# Designing a minibinder against a Camelineae GRF-type domain

This site posed the problem of covering aromatic side chains while also satisfying the charges and backbone polar groups around them. The target, a GRF-type domain-containing protein from Camelineae, offered a surface built from both helices and loops. The binder was a 90-residue miniprotein. Every structure and outcome described here was computed, and none was measured.

Target sequence: MPISYTQSSESEPSEDMSWARADGNWGIPRYCFCGTYVKLVVCTTGNNQGRKEYKCPNYEDGGEHLQKWWDDAVNEEFSVVRNKFETQKESIHHAYQNPMLESLRESVRIMRAQLDDLEKRLEEKETQISKLRDLLAKW

Starting binder: DSYHRRKLRRKLYELLAYLRRQGVLVEGFPDNPDRAVLEFEGRVVELTILDDSTMRVRVDGREVVFELPPDISQEEFARKVLEAYRLAAQ

Predicted starting complex, target first:
């Protein structure tokens, strides 16, 4: 079911209209919609015999009750962890490419150029002083 | 639990699942299927179903209590929760 509000405070109209179809049993569930803890049990029937599932103890009572295959739930939880890991890697990478760091690099370049210029000007002055010193020594 | 309570709980869980998919840290309470805590925008947010048509959003000690129409859509539900969050977070 689409969500029409943004998940972050953005000033731009860049709303993601494909926004998440929420699934109430996404990941490892804890509670069923009826308020009861789900339990991990082993399916005993059909083509899924032996497959583990999170299942509401009241599943057979009618109404909406939660059932989720263990492997699906665990894979979904791993995808969250994987995505968080990749996001943290990108955040670290962007820190090294931070615009403030680029500004500092440019400032260092400019200062280096200024130091080179000052060094040249000092060499010129030293030459001038040497010439004057030589003139005075002949007096 | 009433039919309306179960439907409201379903909407809460769908919102929490969506937020978890987006990387929001979500924790439930072991003894209360109608309460959840999450970390959003650097704040601790508590969502609680109070009765069949009423919810509370608490942010850093401030709270907003609001009512929900019985046939609210998931989109409208999420909008009301976000609005309550913004009011509580002021």
């Amino acid at each position: 079911m689409p969500i029409s509000y943004t998940q972050s405070s953005e000033s731009e109209p860049s709303e993601d209209m494909s926004w998440a179809r929420a699934d109430g049993n996404w990941g490892i569930p804890r509670y069923c919609f009826c308020g009861t803890y789900v339990k991990l049990v082993v399916c005993t029937t059909g083509n899924n015999q032996g497959r583990k599932e999170y299942k509401c103890p009241n599943y057979e009572d009618g109404g909406e009750h939660l059932q989720k295959w263990w492997d699906d739930a665990v894979n979904e939880e791993f995808s969250v962890v994987r995505n968080k890991f990749e996001t943290q890697k990108e955040s670290i990478h962007h820190a090294y490419q931070n615009p403030m760091l680029e500004s500092l690099r440019e400032s260092v370049r400019i200062m280096r150029a200024q130091l080179d210029d000052l060094e040249k000007r000092l060499e010129e002055k030293e030459t001038q002083i040497s010439k004057l010193r030589d003139l005075l020594a002949k007096w | 639990d009433s039919y309306h309570r179960r439907k409201l709980r379903r909407k809460l869980y769908e919102l929490l699942a969506y937020l978890r998919r987006q990387g929001v840290l979500v924790e439930g309470f072991p003894d209360n299927p109608d309460r959840a805590v999450l970390e959003f925008e650097g704040r601790v947010v508590e969502l609680t179903i109070l009765d069949d048509s009423t919810m509370r959003v608490r942010v850093d000690g401030r709270e907003v209590v609001f009512e929900l129409p019985p046939d609210i859509s998931q989109e409208e539900f999420a909008r009301k929760v976000l609005e309550a969050y913004r009011l509580a977070a002021q």

Initially, the binder's first helix ran from target F33 and Y31 toward target W26 and W19. The binder loop at positions 29 to 33 lay against target Y31, and the second helix reached target W19. Each round mutated the current lead, at first the starting design, and was judged against it.

## The tryptophan patch and the first helix

Round 1 changed R to M at position 21 and Q to K at position 74, and binding was predicted to be better. On the first helix, M21 kept the arginine's contact with target W26. On the second, Q74 had lacked a steady partner, whereas K74 lay against target W19 and hydrogen-bonded to the backbone of target W19 and A22. Lysine plausibly suited this spot because its long chain can cover a ring while its amine reaches carbonyls. The pose shifted, bringing binder L15 onto target W19 and costing some loop hydrogen bonds to target Y31. This variant became the current lead.

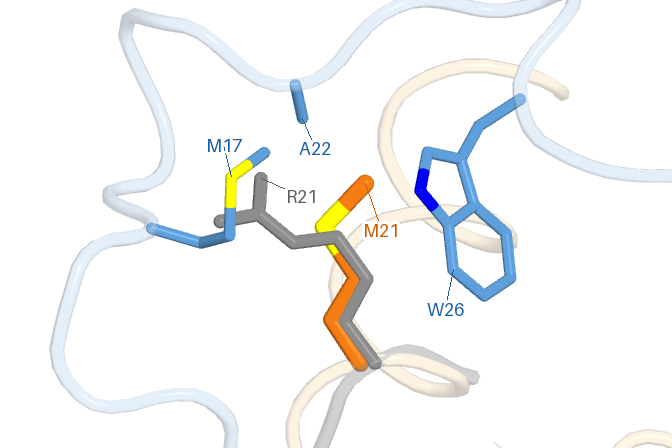
R to M at position 21 near target M17, A22 and W26, with the old binder laid onto the new pose, the old side chain gray, the new one orange and target residues blue. Only one of the repeated predictions is pictured each time, with dashes for its possible hydrogen bonds; the text goes by what most predictions agree on, which may be fewer bonds.

In round 2, D to S at position 1, M to F at 21 and N to P at 32 were a large step backward in predicted binding. F21 left target W26 for target S79 and V80, and positions 1 and 32 lost their faint contacts. In the shifted pose, binder Y13 lost target Y31 and K74 lost its hydrogen bond to target W19. The rigid ring may have fitted less easily than methionine.

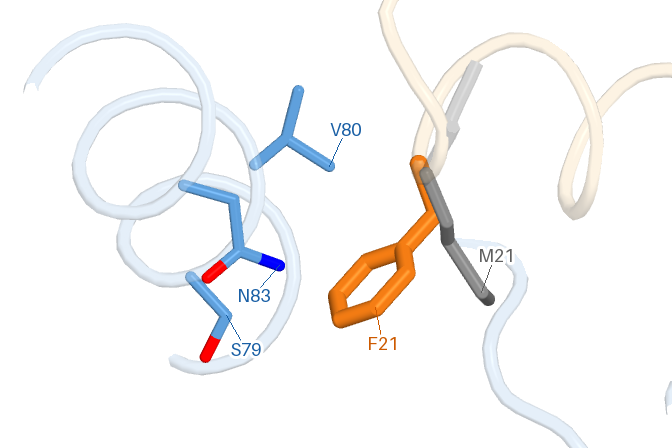
M to F at position 21 near target S79, V80 and N83, with the old binder laid onto the new pose.

Round 3 grafted on R to Y at position 9, Y to F at 13 and K to E at 74, greatly loosening the predicted grip. No reliable pose emerged. R9 had hydrogen-bonded to the target F33 backbone, and Y13 had covered target G24, Y31 and F33. Glutamate could not donate K74's hydrogen bonds, one of several possible causes.

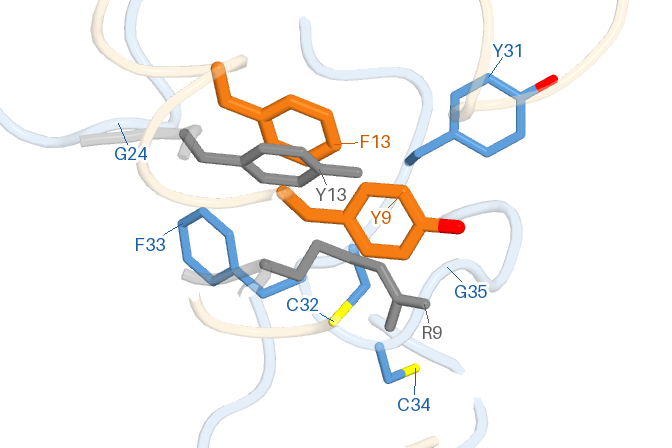
Y to F at position 13 and R to Y at 9, near target G24, Y31 and F33.

With K to E at position 11, G to A at 23 and L to V at 25, round 4 was predicted to bind much more weakly. The binder could not be placed with confidence. None of these residues had touched the target steadily, so the contacts did not explain the result.

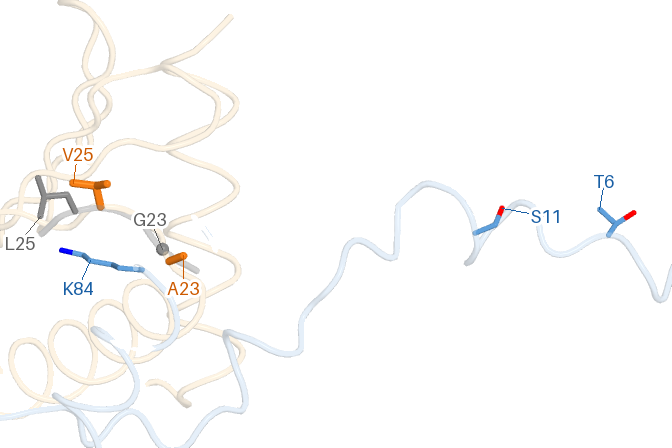
L to V at position 25 and G to A at 23, near target T6, S11 and K84.

When round 5 changed Y to F at position 18, R to I at 20 and Q to I at 22, binding looked likely to be far poorer. The pose became uncertain. Y18 had rested on target S18 and W19, and R20 had touched target W26 and paired with target E77, while Q22 had no steady partner. Isoleucine could not replace that salt bridge, which may have contributed.

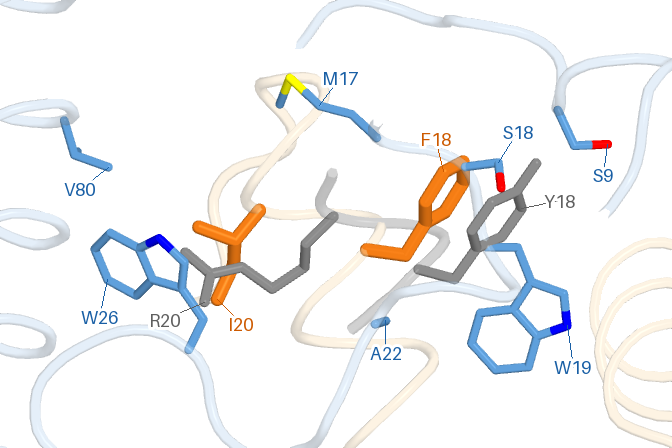
Y to F at position 18 and R to I at 20, near target S18, W19 and W26.

## Around target F33, Y31 and W19

In round 6, R to W at position 9, Y to E at 13 and E to D at 75 were a major predicted setback. No dependable arrangement was found. E75 had only grazed target W19, so the likelier causes were losing R9's hold on target F33 and putting a carboxylate against the aromatic patch.

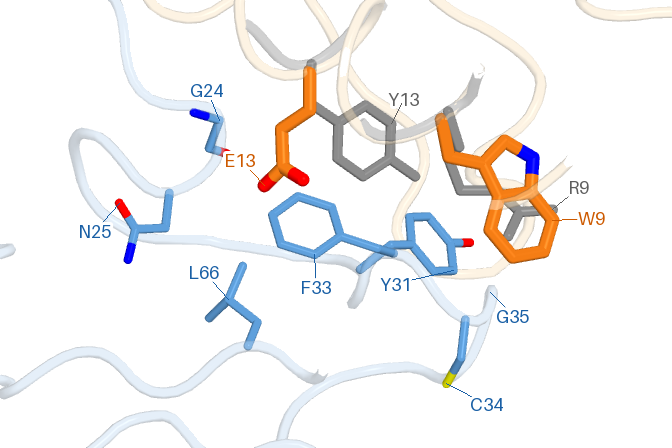
Y to E at position 13 and R to W at 9, near target Y31 and F33, with the variant laid onto the earlier pose.

Introducing R to K at position 9, K to Q at 74 and E to M at 75 in round 7 sharply weakened the modelled grip. The docking was unresolved. Glutamine at 74 undid a round 1 mutation and probably could not reach the backbone of target W19 and A22, though its effect was not isolated.

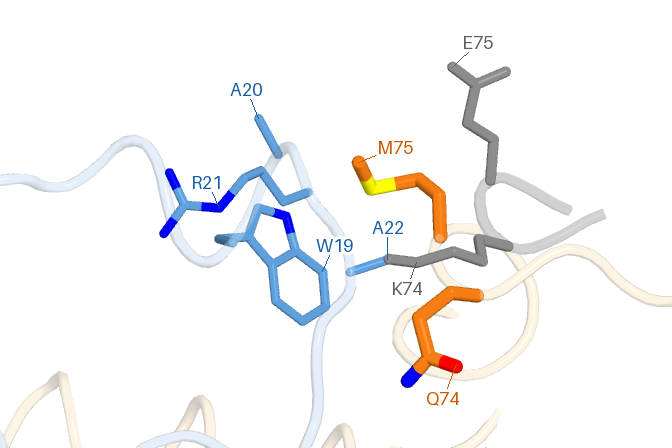
K to Q at position 74 and E to M at 75, near target W19, A20 and A22.

Round 8 tried K to L at position 11, Y to H at 13 and D to Y at 31, with much weaker binding expected. There was no trustworthy pose. Of the replaced residues, only Y13 had made substantial contact, and the smaller, more polar histidine may have covered target Y31 and F33 poorly.

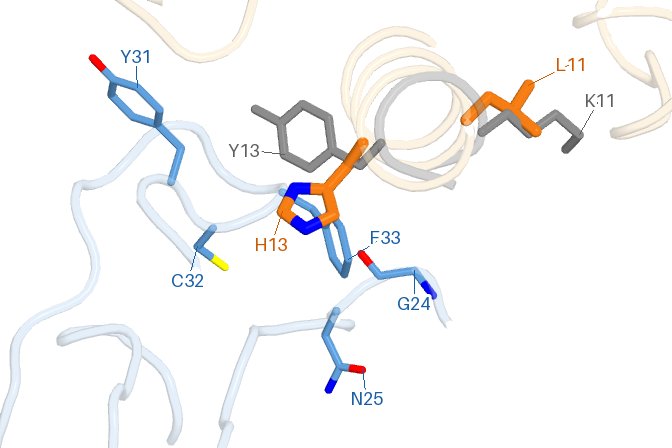
Y to H at position 13 and K to L at 11, near target G24, Y31 and F33.

## The surface beside target D23

After round 9 changed D to S at position 1, E to A at 14 and L to F at 38, predicted binding was better. E14 had sat against target D23, acid beside acid. A14 touched both target D23 and W19, and binder R10 gained a salt bridge to target D23, suggesting that a repulsion had been relieved. Binder R9 also gained a hydrogen bond to the target C34 backbone. Neither S1 nor F38 made steady contact, but all three mutations entered the current lead.

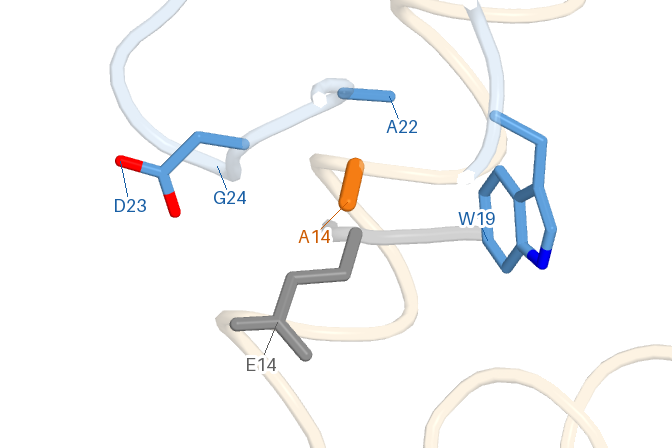
E to A at position 14, near target W19, A22, D23 and G24.

In round 10, A to S at position 17, D to E at 31 and A to G at 78 were a step backward in modelled binding. S17 traded contact with target W26 for a hydrogen bond to the target D23 backbone, and E31 still only brushed target Y31. G78 largely gave up alanine's contact with target W19, as A14 lost that ring and K74 its hydrogen bond there. New polar contacts apparently did not repay the lost tryptophan packing.

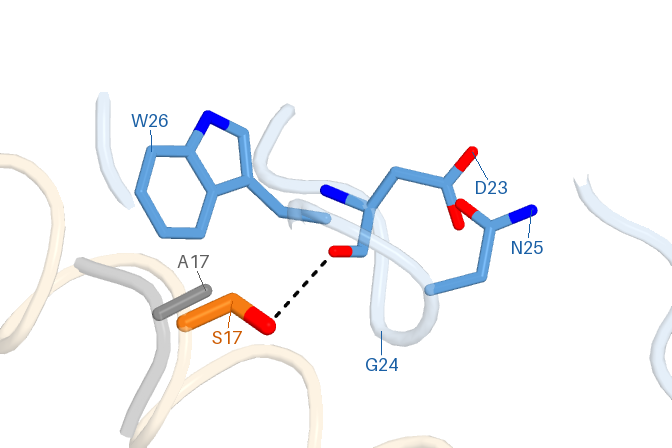
A to S at position 17, near target D23, G24 and W26.

Round 11 added A to N at position 14, N to A at 32 and P to F at 33, and the predicted grip loosened greatly. No pose was convincing. Asparagine may have crowded the space by target W19 and D23. Alternatively, the loop may have been disturbed where N32's backbone had bonded to target Y31 and P33 had rested on target Y31 and G35.

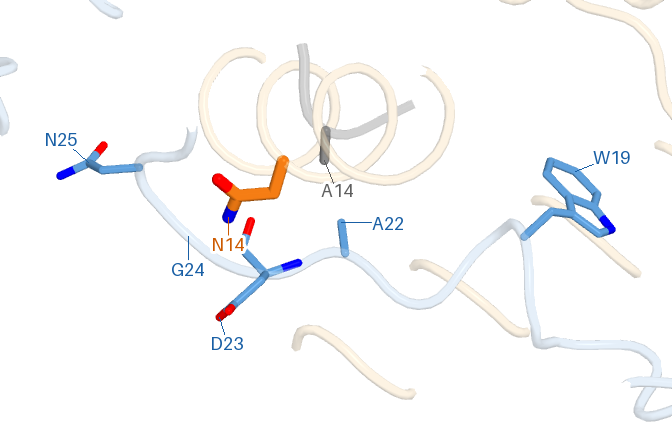
A to N at position 14, near target W19, A22 and D23.

Round 12, with A to I at position 14 and R to E at 79, was predicted to bind more weakly. I14 touched target A22 and D23 but no longer W19, and binder K74 lost its hydrogen bond to target A22. E79 merely grazed target P2. This suggested limited room at position 14.

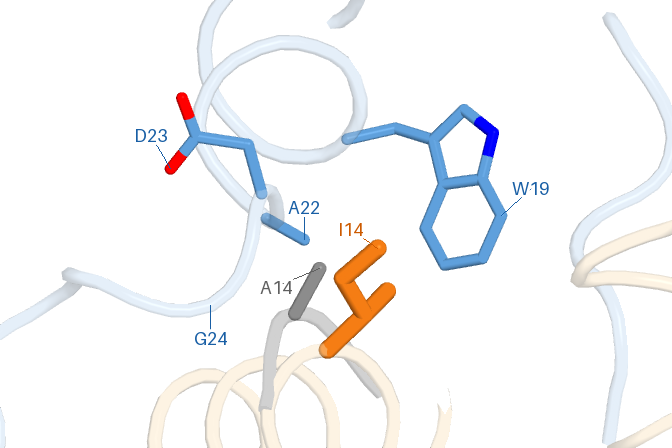
A to I at position 14, near target W19, A22 and D23.

## The aromatic loop and its charged neighbours

When round 13 changed Y to S at position 3, Y to W at 13 and N to F at 32, binding appeared likely to be better. W13 kept the tyrosine's contacts with target G24, Y31 and F33 and added C32, plausibly because the larger ring covered more of this loop. Binder R6 gained contact with target E64 and a hydrogen bond to target H65, although R10 lost target E64 and R9 lost its bond to target C34. S3 and F32 had no steady partners, and the backbone bond from position 32 to target Y31 disappeared. All three mutations joined the current lead.

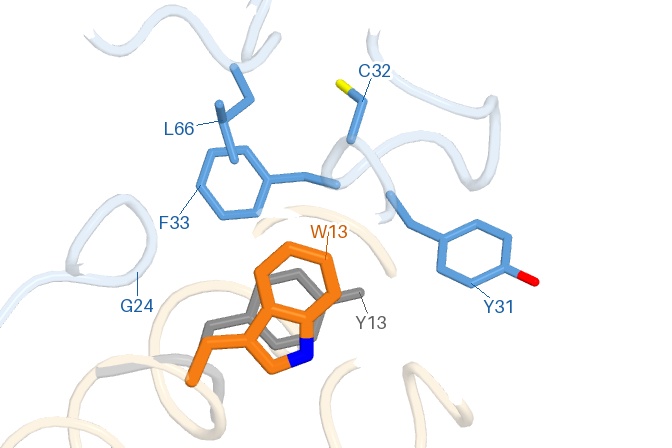
Y to W at position 13, near target G24, Y31, C32 and F33.

In round 14, R to A at position 10, A to N at 17 and E to M at 75 were a large computed loss for binding. A10 still touched target F33 but could not pair with target D23. N17 replaced packing against target W26 with hydrogen bonds to the backbone of target G24 and W26, and M75 met target A20. The pose shifted, and binder R6 lost target E64 and H65. Again, a polar residue at 17 had accompanied a decline.

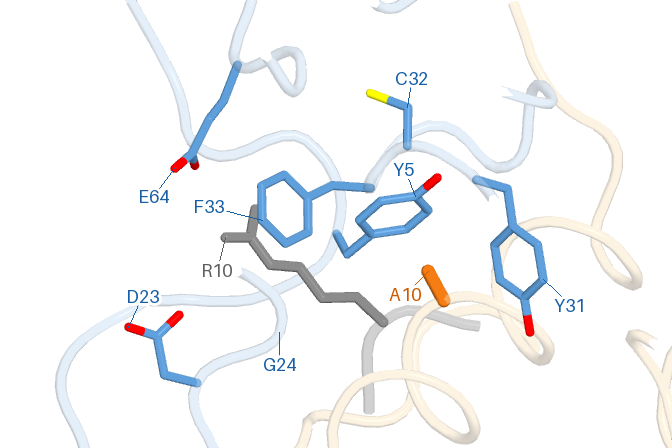
R to A at position 10, near target D23, F33 and E64.

Grafting on R to K at position 9, Y to L at 18 and E to S at 75 in round 15 greatly loosened the predicted grip. Yet K9 kept the contacts with target F33, L18 still touched target S18 and W19, and S75 remained marginal. Binder R10 even regained its salt bridge to target E64. The contacts left the drop unexplained.

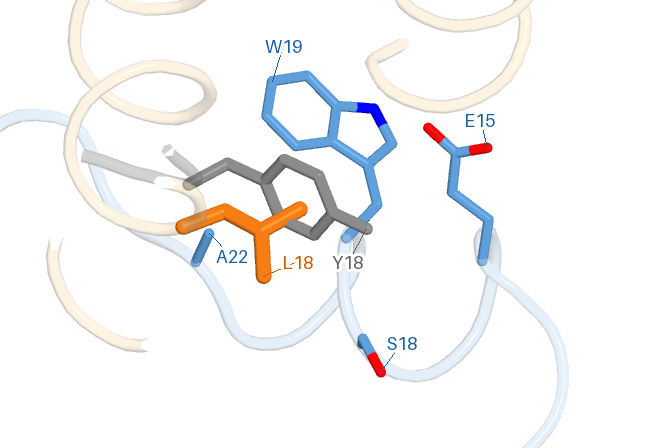
Y to L at position 18, near target S18, W19 and A22.

Round 16 combined R to T at position 9, M to L at 21 and K to E at 74, and was expected to bind far more weakly. The binder found no reliable placement. M21 had covered target A22 and W26, but the lost reach at 9 or the reversed charge at 74 could equally have been responsible.

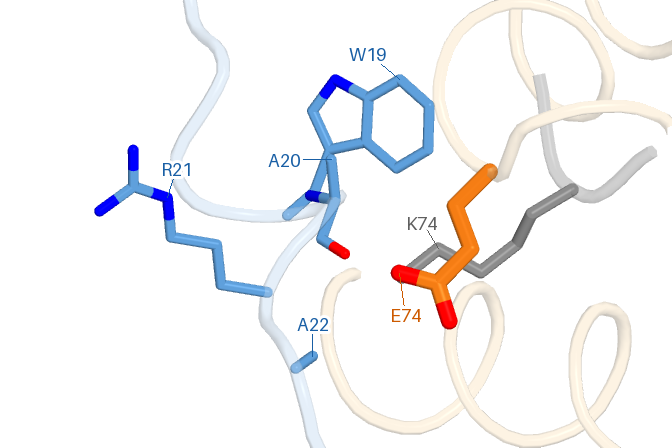
K to E at position 74, near target W19, A20 and A22.

Once round 17 changed R to L at position 9, D to S at 31 and K to Y at 74, predicted binding was far poorer. The pose was undetermined. Leucine could not supply R9's side-chain hydrogen bonding, serine could not keep D31's salt bridge to target R30, and tyrosine lacked K74's flexible amine.

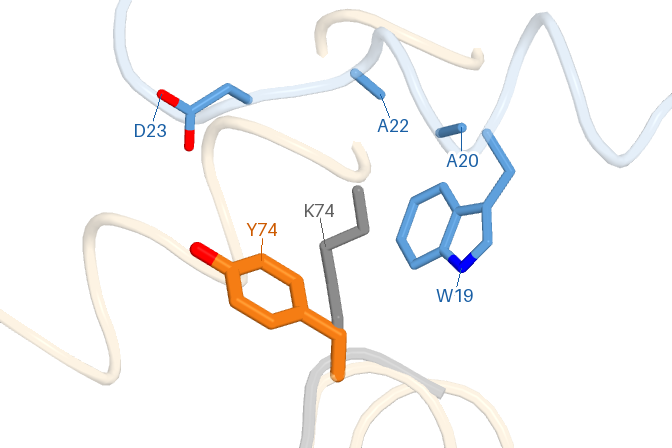
K to Y at position 74, near target W19, A22 and D23, with the variant laid onto the earlier pose.

In round 18, R to K at positions 9 and 10 and E to R at 75 were a step backward in predicted binding. Both lysines still touched target F33, and K9 kept the backbone hydrogen bond, but the salt bridge from position 10 moved from target D23 to E64. R75 made no steady contact. Positive charge alone seemed not to replace arginine's broad guanidinium group.

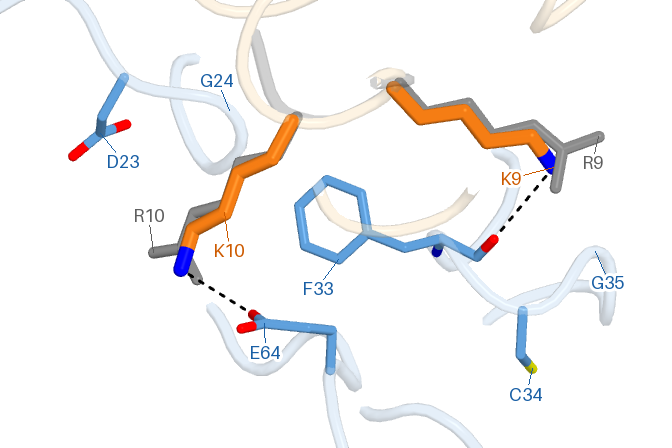
R to K at positions 10 and 9, near target D23, F33 and E64.

## The whole interface

The best design came from round 13 and carried the mutations of rounds 1, 9 and 13. It had a confidently modelled interface and was predicted to bind far better than the start.

Final binder: SSSHRRKLRRKLWALLAYLRMQGVLVEGFPDFPDRAVFEFEGRVVELTILDDSTMRVRVDGREVVFELPPDISKEEFARKVLEAYRLAAQ

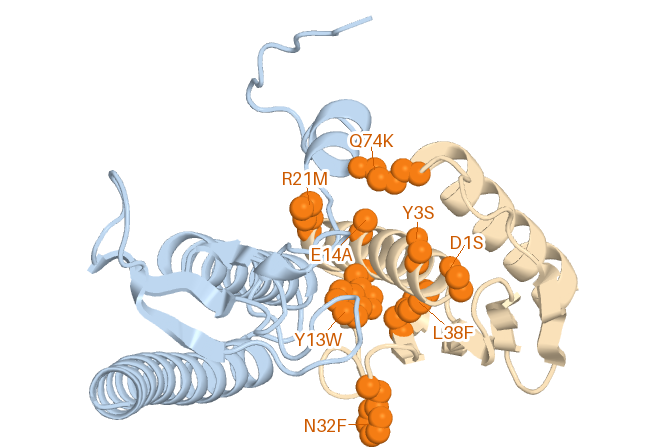
The final complex, with the target pale blue, the binder pale orange and side chains that differ from the start as orange spheres.

Because mutations always came in groups, individual preferences remained inferences. The predictions favored a large aromatic, W13, on the target's Y31 to F33 loop. Beside it they favored arginines at binder positions 6, 9 and 10, which touched target F33 and bonded to target H65, the F33 backbone and D23, respectively.

Around target W19 and W26, they favored small nonpolar residues at binder positions 14, 17 and 78, flexible M21, and retention of L15 and Y18. K74 supplied hydrogen bonds to the backbone of target W19 and A22, while binder R20 and D31 paired with target E77 and R30.

The predictions argued against an acid or a bulky residue at 14, a polar residue at 17, and a smaller or charged residue at 13. Every variant that replaced R9 or K74 also fared worse, even when the replacement at 9 kept its charge.